Target, phage tail protein: MSFVLKSSSSSSYSWPVTIKTPDNGARKEETFDARFKRLPQSRINEIQVLVQKRVKAIQDGEEDTSGVTDQSIADEVLCGWDEVNDGEGEPVPFNAKTKKEILEIPMLASAIIEAYFDSLVETKKGN

Starting nanobody, numbered sequentially along the chain: DVQLQASGGGSVQAGGSLRLSCVASQNIADFKFMGWYRQVPGSQRERVALIFGERKIYAGSVEGRFTISRDNAKNSIYLQMNNLKPEDSAVYYCRATYDDPYWGQGTQVTVSS

Predicted structure:
Amino acid sequence: MSFVLKSSSSSSYSWPVTIKTPDNGARKEETFDARFKRLPQSRINEIQVLVQKRVKAIQDGEEDTSGVTDQSIADEVLCGWDEVNDGEGEPVPFNAKTKKEILEIPMLASAIIEAYFDSLVETKKGN
Amino acid sequence: DVQLQASGGGSVQAGGSLRLSCVASQNIADFKFMGWYRQVPGSQRERVALIFGERKIYAGSVEGRFTISRDNAKNSIYLQMNNLKPEDSAVYYCRATYDDPYWGQGTQVTVSS
Repeated sequence: MSFVLKSSSSSSYSWPVTIKTPDNGARKEETFDARFKRLPQSRINEIQVLVQKRVKAIQDGEEDTSGVTDQSIADEVLCGWDEVNDGEGEPVPFNAKTKKEILEIPMLASAIIEAYFDSLVETKKGN
Repeated sequence: DVQLQASGGGSVQAGGSLRLSCVASQNIADFKFMGWYRQVPGSQRERVALIFGERKIYAGSVEGRFTISRDNAKNSIYLQMNNLKPEDSAVYYCRATYDDPYWGQGTQVTVSS
């Protein structure tokens, strides 16, 4: 039985993204299902380094020299979604325009990046 | 191909309880996340409960009344629905996701006032 190196019709996967938004003195937790690209391990490692560099620069009050933004990282890993609705309850289709619009929402790009890294670490189930 | 069999629906008076079950054809430990959805005719499906890892997330309209759970030994997920209201009447579907989602067939829940 030979090993078959598969190309990419299965090159993505679905994962829930959780967003905590302010709601009149409380936090509201909402979710949608992101579709994430399966990236090569070398690129995953690069993204991890870039994110750590950005976080450290912010913590230290220093200039961020990474050359990327949270929005650019989220844009790279996000290739679809489900459970994203407008204010009238209608599904928002995934395309270049809607992706750009949604990534302008405060904290959303960082939530997507956090969920993406969570998806890379399979957590053993508790009994 | 993954098959999901939902059951446990029925008719109940407001304030009552029902427990929905969903049995998978393959080991549910393989799925990344699972959930329950409901649909009223003419409306979009609404996610009411989600379980992934140790986390459970609920729609606001059911929080405190519904509980999602899983039992790997029985290859099943459940939705315990307490203090049911007429607006909970819908066809309920289970969904399980590995890379892509798989849907169960629906089970009807009818809550009368």

All structures and outcomes below are unverified predictions, computed rather than measured.

## Round 1

Applied to the starting design, the first baseline, F52->M and D100->M were predicted to strongly disfavor binding. In CDR2, F52 had packed against target P16, while D100 in CDR3 had formed a salt bridge with target R35. Methionine offers neither a flat ring nor a charge, and the variant had no reliable bound model.

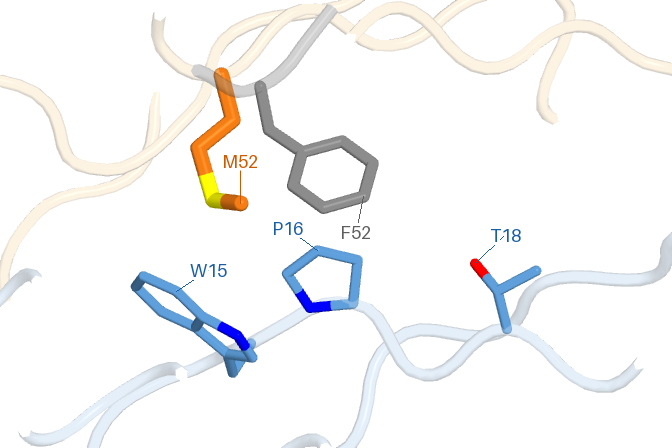
F52->M near target W15, P16 and T18, with the old side chain gray, the new one orange and target residues blue. Only one of the repeated predictions is pictured each time, with dashes for its possible hydrogen bonds; some don't hold up in repeat predictions, and the text doesn't count them.

## Round 2

Under A29->Q and P101->K, predicted affinity fell sharply. A29 in CDR1 had made no consistent contact, and P101 in CDR3 had only grazed target R35. Lysine may have repelled that arginine or loosened the loop, but no dependable complex emerged to test either idea.

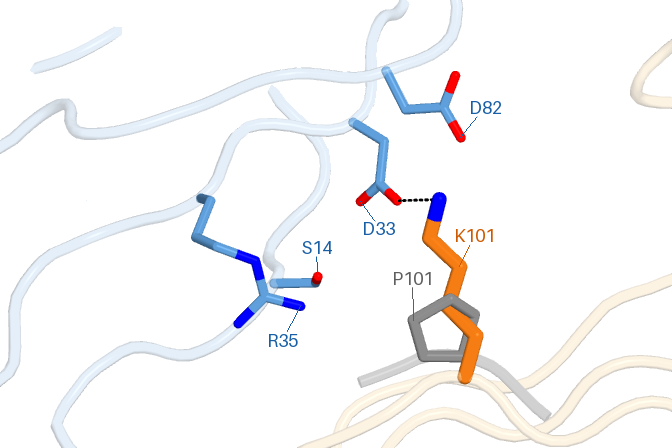
P101->K near target S14, D33, R35 and D82.

## Round 3

Placed in the baseline, K32->L and R95->A shifted modelled binding very unfavorably. K32 in CDR1 had rested against target W15, and R95 in CDR3 had formed salt bridges with target D33, D82 and E83. The variant's placement was uncertain, plausibly because alanine left this acidic cluster without an important partner.

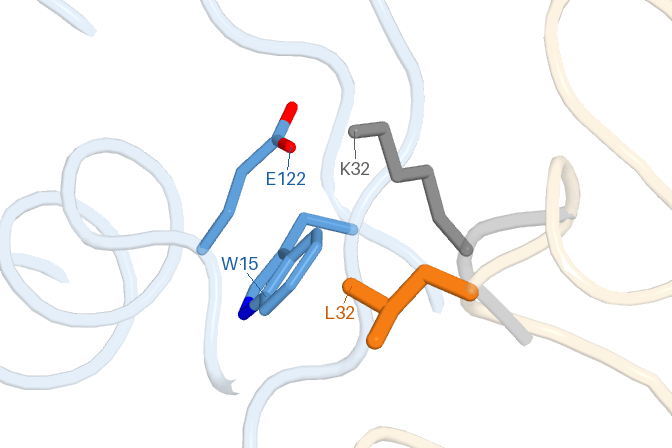
K32->L, overlaid on the earlier pose, near target W15 and E122.

## Round 4

A29->L and F33->Y made the nanobody bind far worse in the model. A29 had lain clear of the target, whereas F33 in CDR1 had packed against target S14, W15, P16 and D33. Tyrosine's hydroxyl may have fitted this snug site poorly, although without a credible pose the cause remained open.

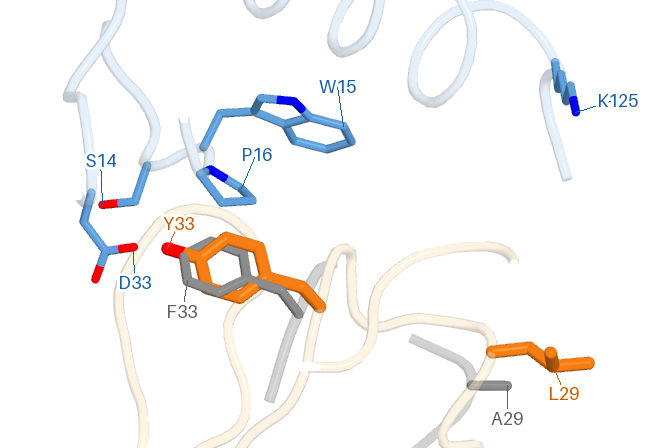
F33->Y and A29->L with target S14, W15, P16, D33 and K125.

## Round 5

F31->Q and R55->W were predicted to disfavor binding heavily. F31 in CDR1 had lacked a stable contact but could have supported its own loop. R55 in CDR2 had made a salt bridge with target E29, which bulky, neutral tryptophan could not supply. No bound arrangement was convincing.

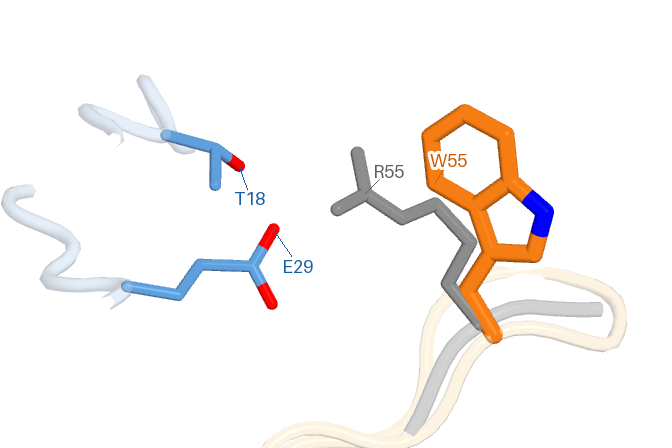
R55->W, superimposed on the earlier pose, near target T18 and E29.

## Round 6

Under F33->W and G53->R, computed affinity went up. W33 still packed against target W15, P16 and D33, and added a hydrogen bond to the target S14 backbone, as an indole NH can and a phenyl ring cannot. G53 in CDR2 had made no lasting contact. R53 lay against target W15 and D118, formed a salt bridge with D118, and hydrogen-bonded to the target backbone at D118 and V121, using both arginine's long stem and its charged tip.

Framework residues Y37, Q44 and R47 gained contacts with target E83, G89 and T31, respectively. Binder R47 and R95 lost their respective salt bridges to target D33 and D82, and binder I57 eased off T31. Both mutations entered the baseline, with their separate contributions unresolved.

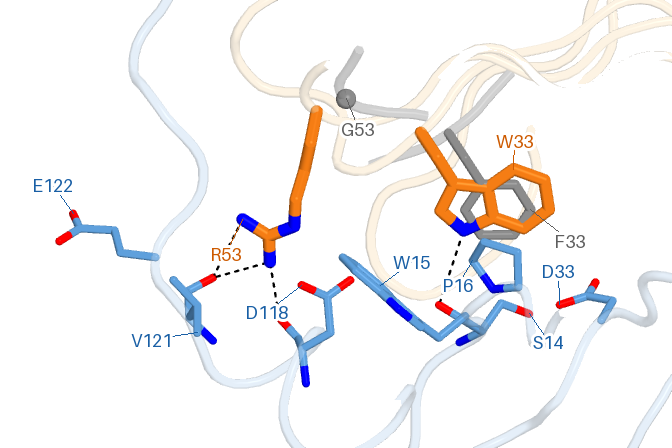
F33->W and G53->R with target S14, W15, P16, D33, D118, V121 and E122.

## Round 7

In the updated baseline, A29->G and D100->L moved predicted binding steeply downward. A29 had merely brushed target K125, while D100 had still paired with target R35. The variant lacked a trustworthy pose. As in round 1, a nonpolar residue had replaced the acid, suggesting that the salt bridge mattered, though glycine may also have loosened CDR1.

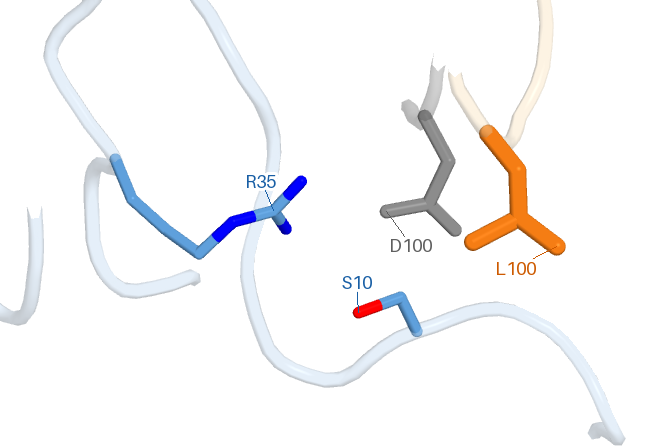
D100->L, overlaid on the earlier pose, near target S10 and R35.

## Round 8

With K32->Y and W33->Y, the nanobody was expected to bind much worse. K32 had packed on target W15, and W33 had combined ring packing with its hydrogen bond to target S14. The complex could not be modelled reliably. Tyrosine at binder position 33 had again accompanied a large loss, but again alongside another mutation.

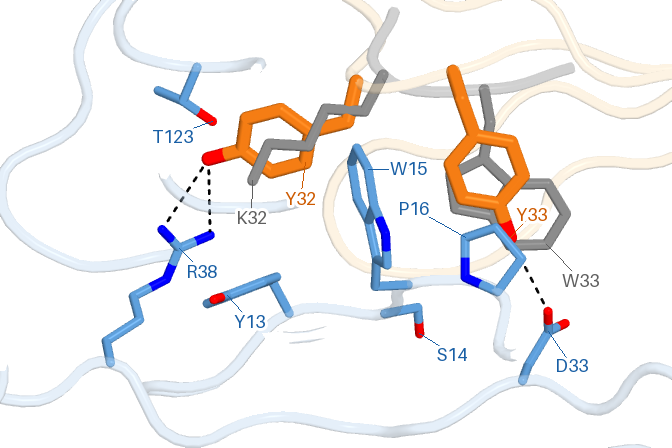
W33->Y and K32->Y with target Y13, S14, W15, P16, D33, R38 and T123.

## Round 9

Applied to the baseline, K32->W and R95->K strongly disfavored modelled binding. K32 had leaned on target W15 and R95 had bridged target D33 and E83, but the variant had no well-defined pose. Since lysine kept the charge, the site may have required arginine's broad guanidinium group, or tryptophan may have crowded position 32.

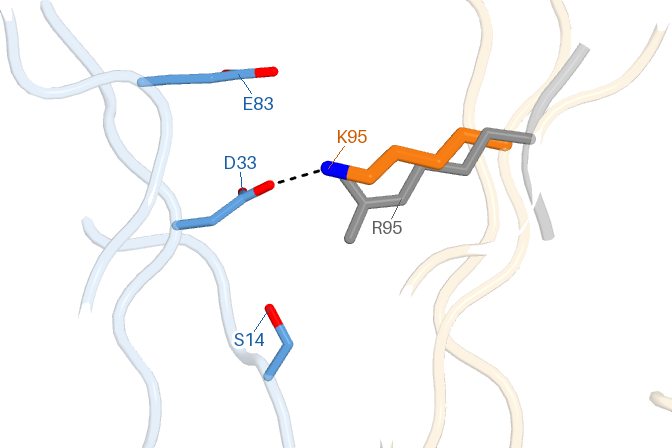
R95->K with target S14, D33 and E83.

## Round 10

Under T97->Y and D100->Q, predicted affinity dropped steeply. T97 in CDR3 had only skimmed target S14, and D100 had held target R35. Glutamine is polar but uncharged, so it could not preserve that salt bridge, and tyrosine added bulk close to the target strand. With no reliable complex, either could have been responsible.

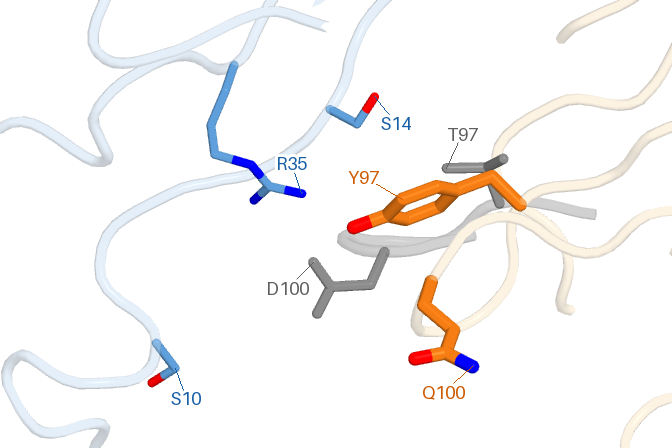
T97->Y and D100->Q with target S10, S14 and R35.

## Round 11

Introduced into the baseline, F52->V and Y98->L shifted computed binding favorably. F52 had packed on target P16, whereas the smaller V52 packed on both W15 and P16, and binder W33 gained packing against target S14. Y98 in CDR3 had scarcely reached S14, and L98 made no steady contact. A compact, branched side chain at 52 may have allowed a closer fit, although its effect was not isolated. Both mutations were carried forward.

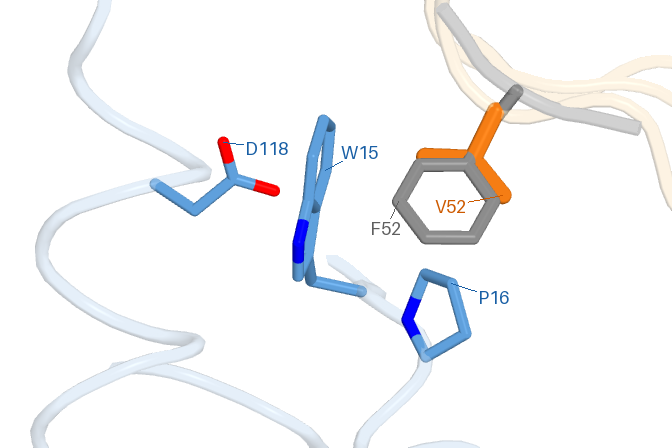
F52->V with target W15, P16 and D118.

## Round 12

K32->R and L50->M made the nanobody a better predicted binder. K32 had by then only grazed target W15, while R32 packed against both Y13 and W15, despite approaching the like charge of target R38. In CDR2, L50 had lightly touched target P16 and T31, and flexible M50 settled onto P16.

Binder W33 exchanged its hydrogen bond to the target S14 backbone for one to the side chain, and lost packing on S14 and W15. The new ring contacts apparently outweighed these costs, and the pair joined the baseline.

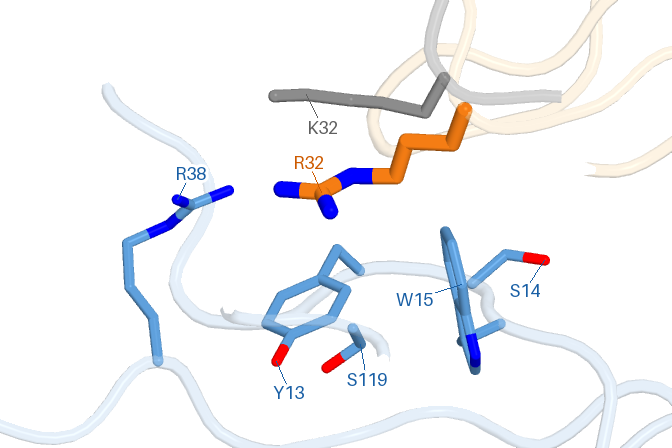
K32->R with target Y13, S14, W15, R38 and S119.

## Round 13

The reversions W33->F and R53->G were predicted to disfavor binding. F33 packed broadly on target S14, W15, P16 and D33, but lacked tryptophan's hydrogen bond to S14. G53 barely reached target E122, giving up arginine's contacts with target W15, D118, V121 and T123. Binder R47 also moved from target T31 and E83 to D33. Broader packing seemingly did not compensate for these losses, consistent with round 6, and the baseline kept W33 and R53.

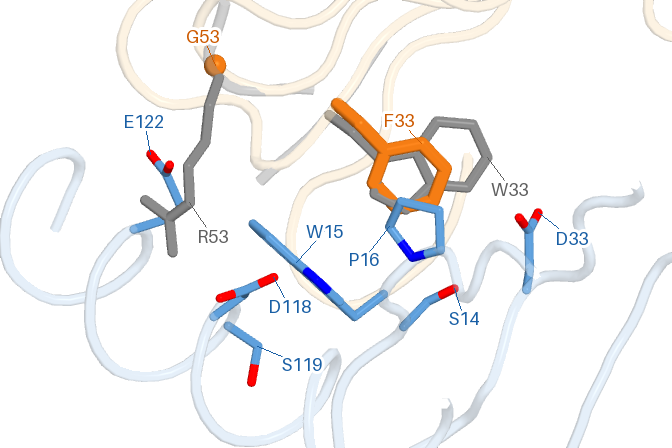
W33->F and R53->G with target S14, W15, P16, D33, D118, S119 and E122.

## Round 14

Under N27->Y and A29->P, modelled affinity fell by a wide margin. Neither N27 nor A29 in CDR1 had steadily touched the target. Y27 remained free, and P29 just reached target G126. Further along the loop, F31 gained packing on target E122, but R32 withdrew from target Y13 and R38, and W33 lost its hydrogen bond to target S14. Proline's constrained backbone may have reshaped CDR1, although these contacts hardly explained so large a loss.

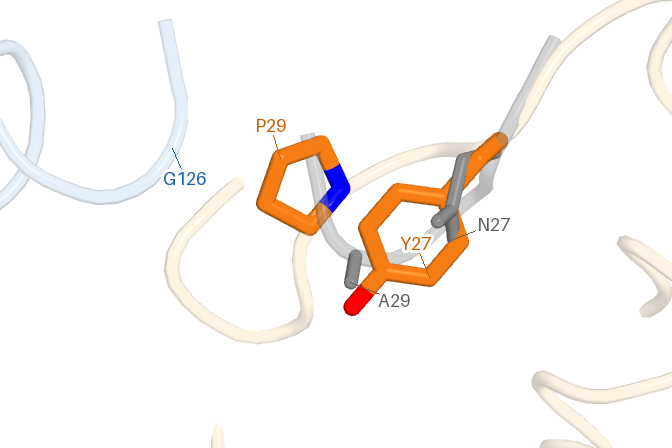
A29->P and N27->Y near target G126, with the old binder overlaid on the new pose.

## Round 15

Placed in the baseline, N27->K and I57->R left predicted binding about where it was. Position 27 stayed out of contact. I57 in CDR2 had brushed target T18 and T31, whereas R57 packed on and hydrogen-bonded to T18 and formed a salt bridge with target E29. Binder M50 gained packing on target T31, and binder R55 traded its hydrogen bond to T18 for a salt bridge with target D118. The new arginine may largely have taken over its neighbor's role. The baseline was unchanged.

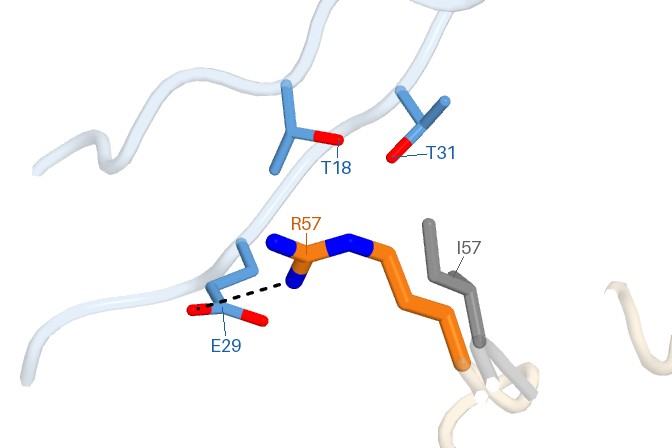
I57->R with target T18, E29 and T31.

## Round 16

R55->N and R95->H made the nanobody bind far worse by prediction. R55 had hydrogen-bonded to target T18, while R95 had hydrogen-bonded to target S14 and bridged D33 and E83. Both replacements are shorter and largely uncharged, so they probably could not sustain this network, and no credible pose was found.

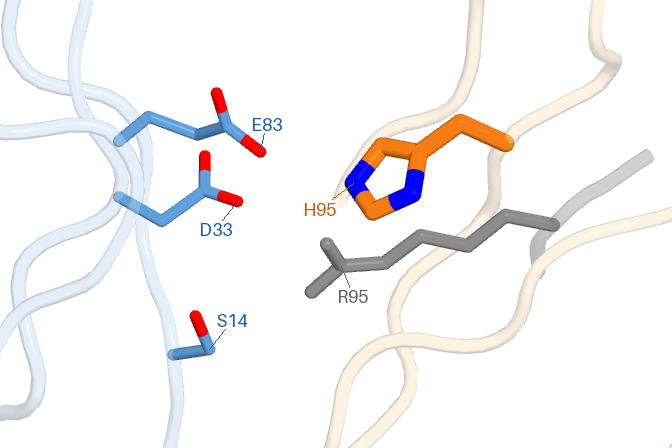
R95->H with target S14, D33 and E83.

## Final design and target preferences

The best design came from round 12 and carried K32->R, F33->W, L50->M, F52->V, G53->R and Y98->L. It had a confidently modelled interface and was predicted to bind far better than the start.

Final sequence: DVQLQASGGGSVQAGGSLRLSCVASQNIADFRWMGWYRQVPGSQRERVAMIVRERKIYAGSVEGRFTISRDNAKNSIYLQMNNLKPEDSAVYYCRATLDDPYWGQGTQVTVSS

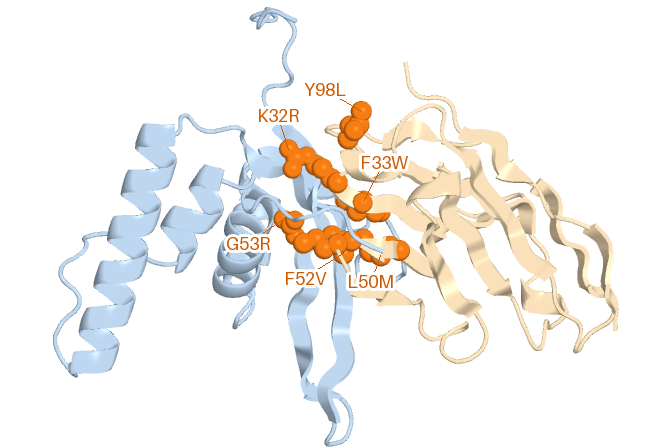
The final complex, with the target pale blue, the binder pale orange and side chains differing from the start as orange spheres.

Because mutations came in pairs, preferences at single positions remained inferences. The predictions favored covering the target's Y13 to P16 strand with binder R32, W33, M50 and V52, which supplied a long cationic side chain, a hydrogen-bonding ring and nonpolar packing. Binder D99, never varied, hydrogen-bonded to that strand's backbone and paired with target R38.

Around this core, the predictions favored complementary charges: binder R53 against target D118 and the nearby backbone, binder R95 against target D33 and E83, and binder D100 against target R35. Binder R55 hydrogen-bonded to target T18, and framework Y37, Q44 and R47 extended the interface over target E83, G89 and T31.

The predictions argued against replacing binder R95, even with lysine, neutralizing D100, or substituting R55. They also disfavored variants with leucine or an aromatic residue at binder position 32, tyrosine at 33, or a change to A29, even though that alanine made little direct contact.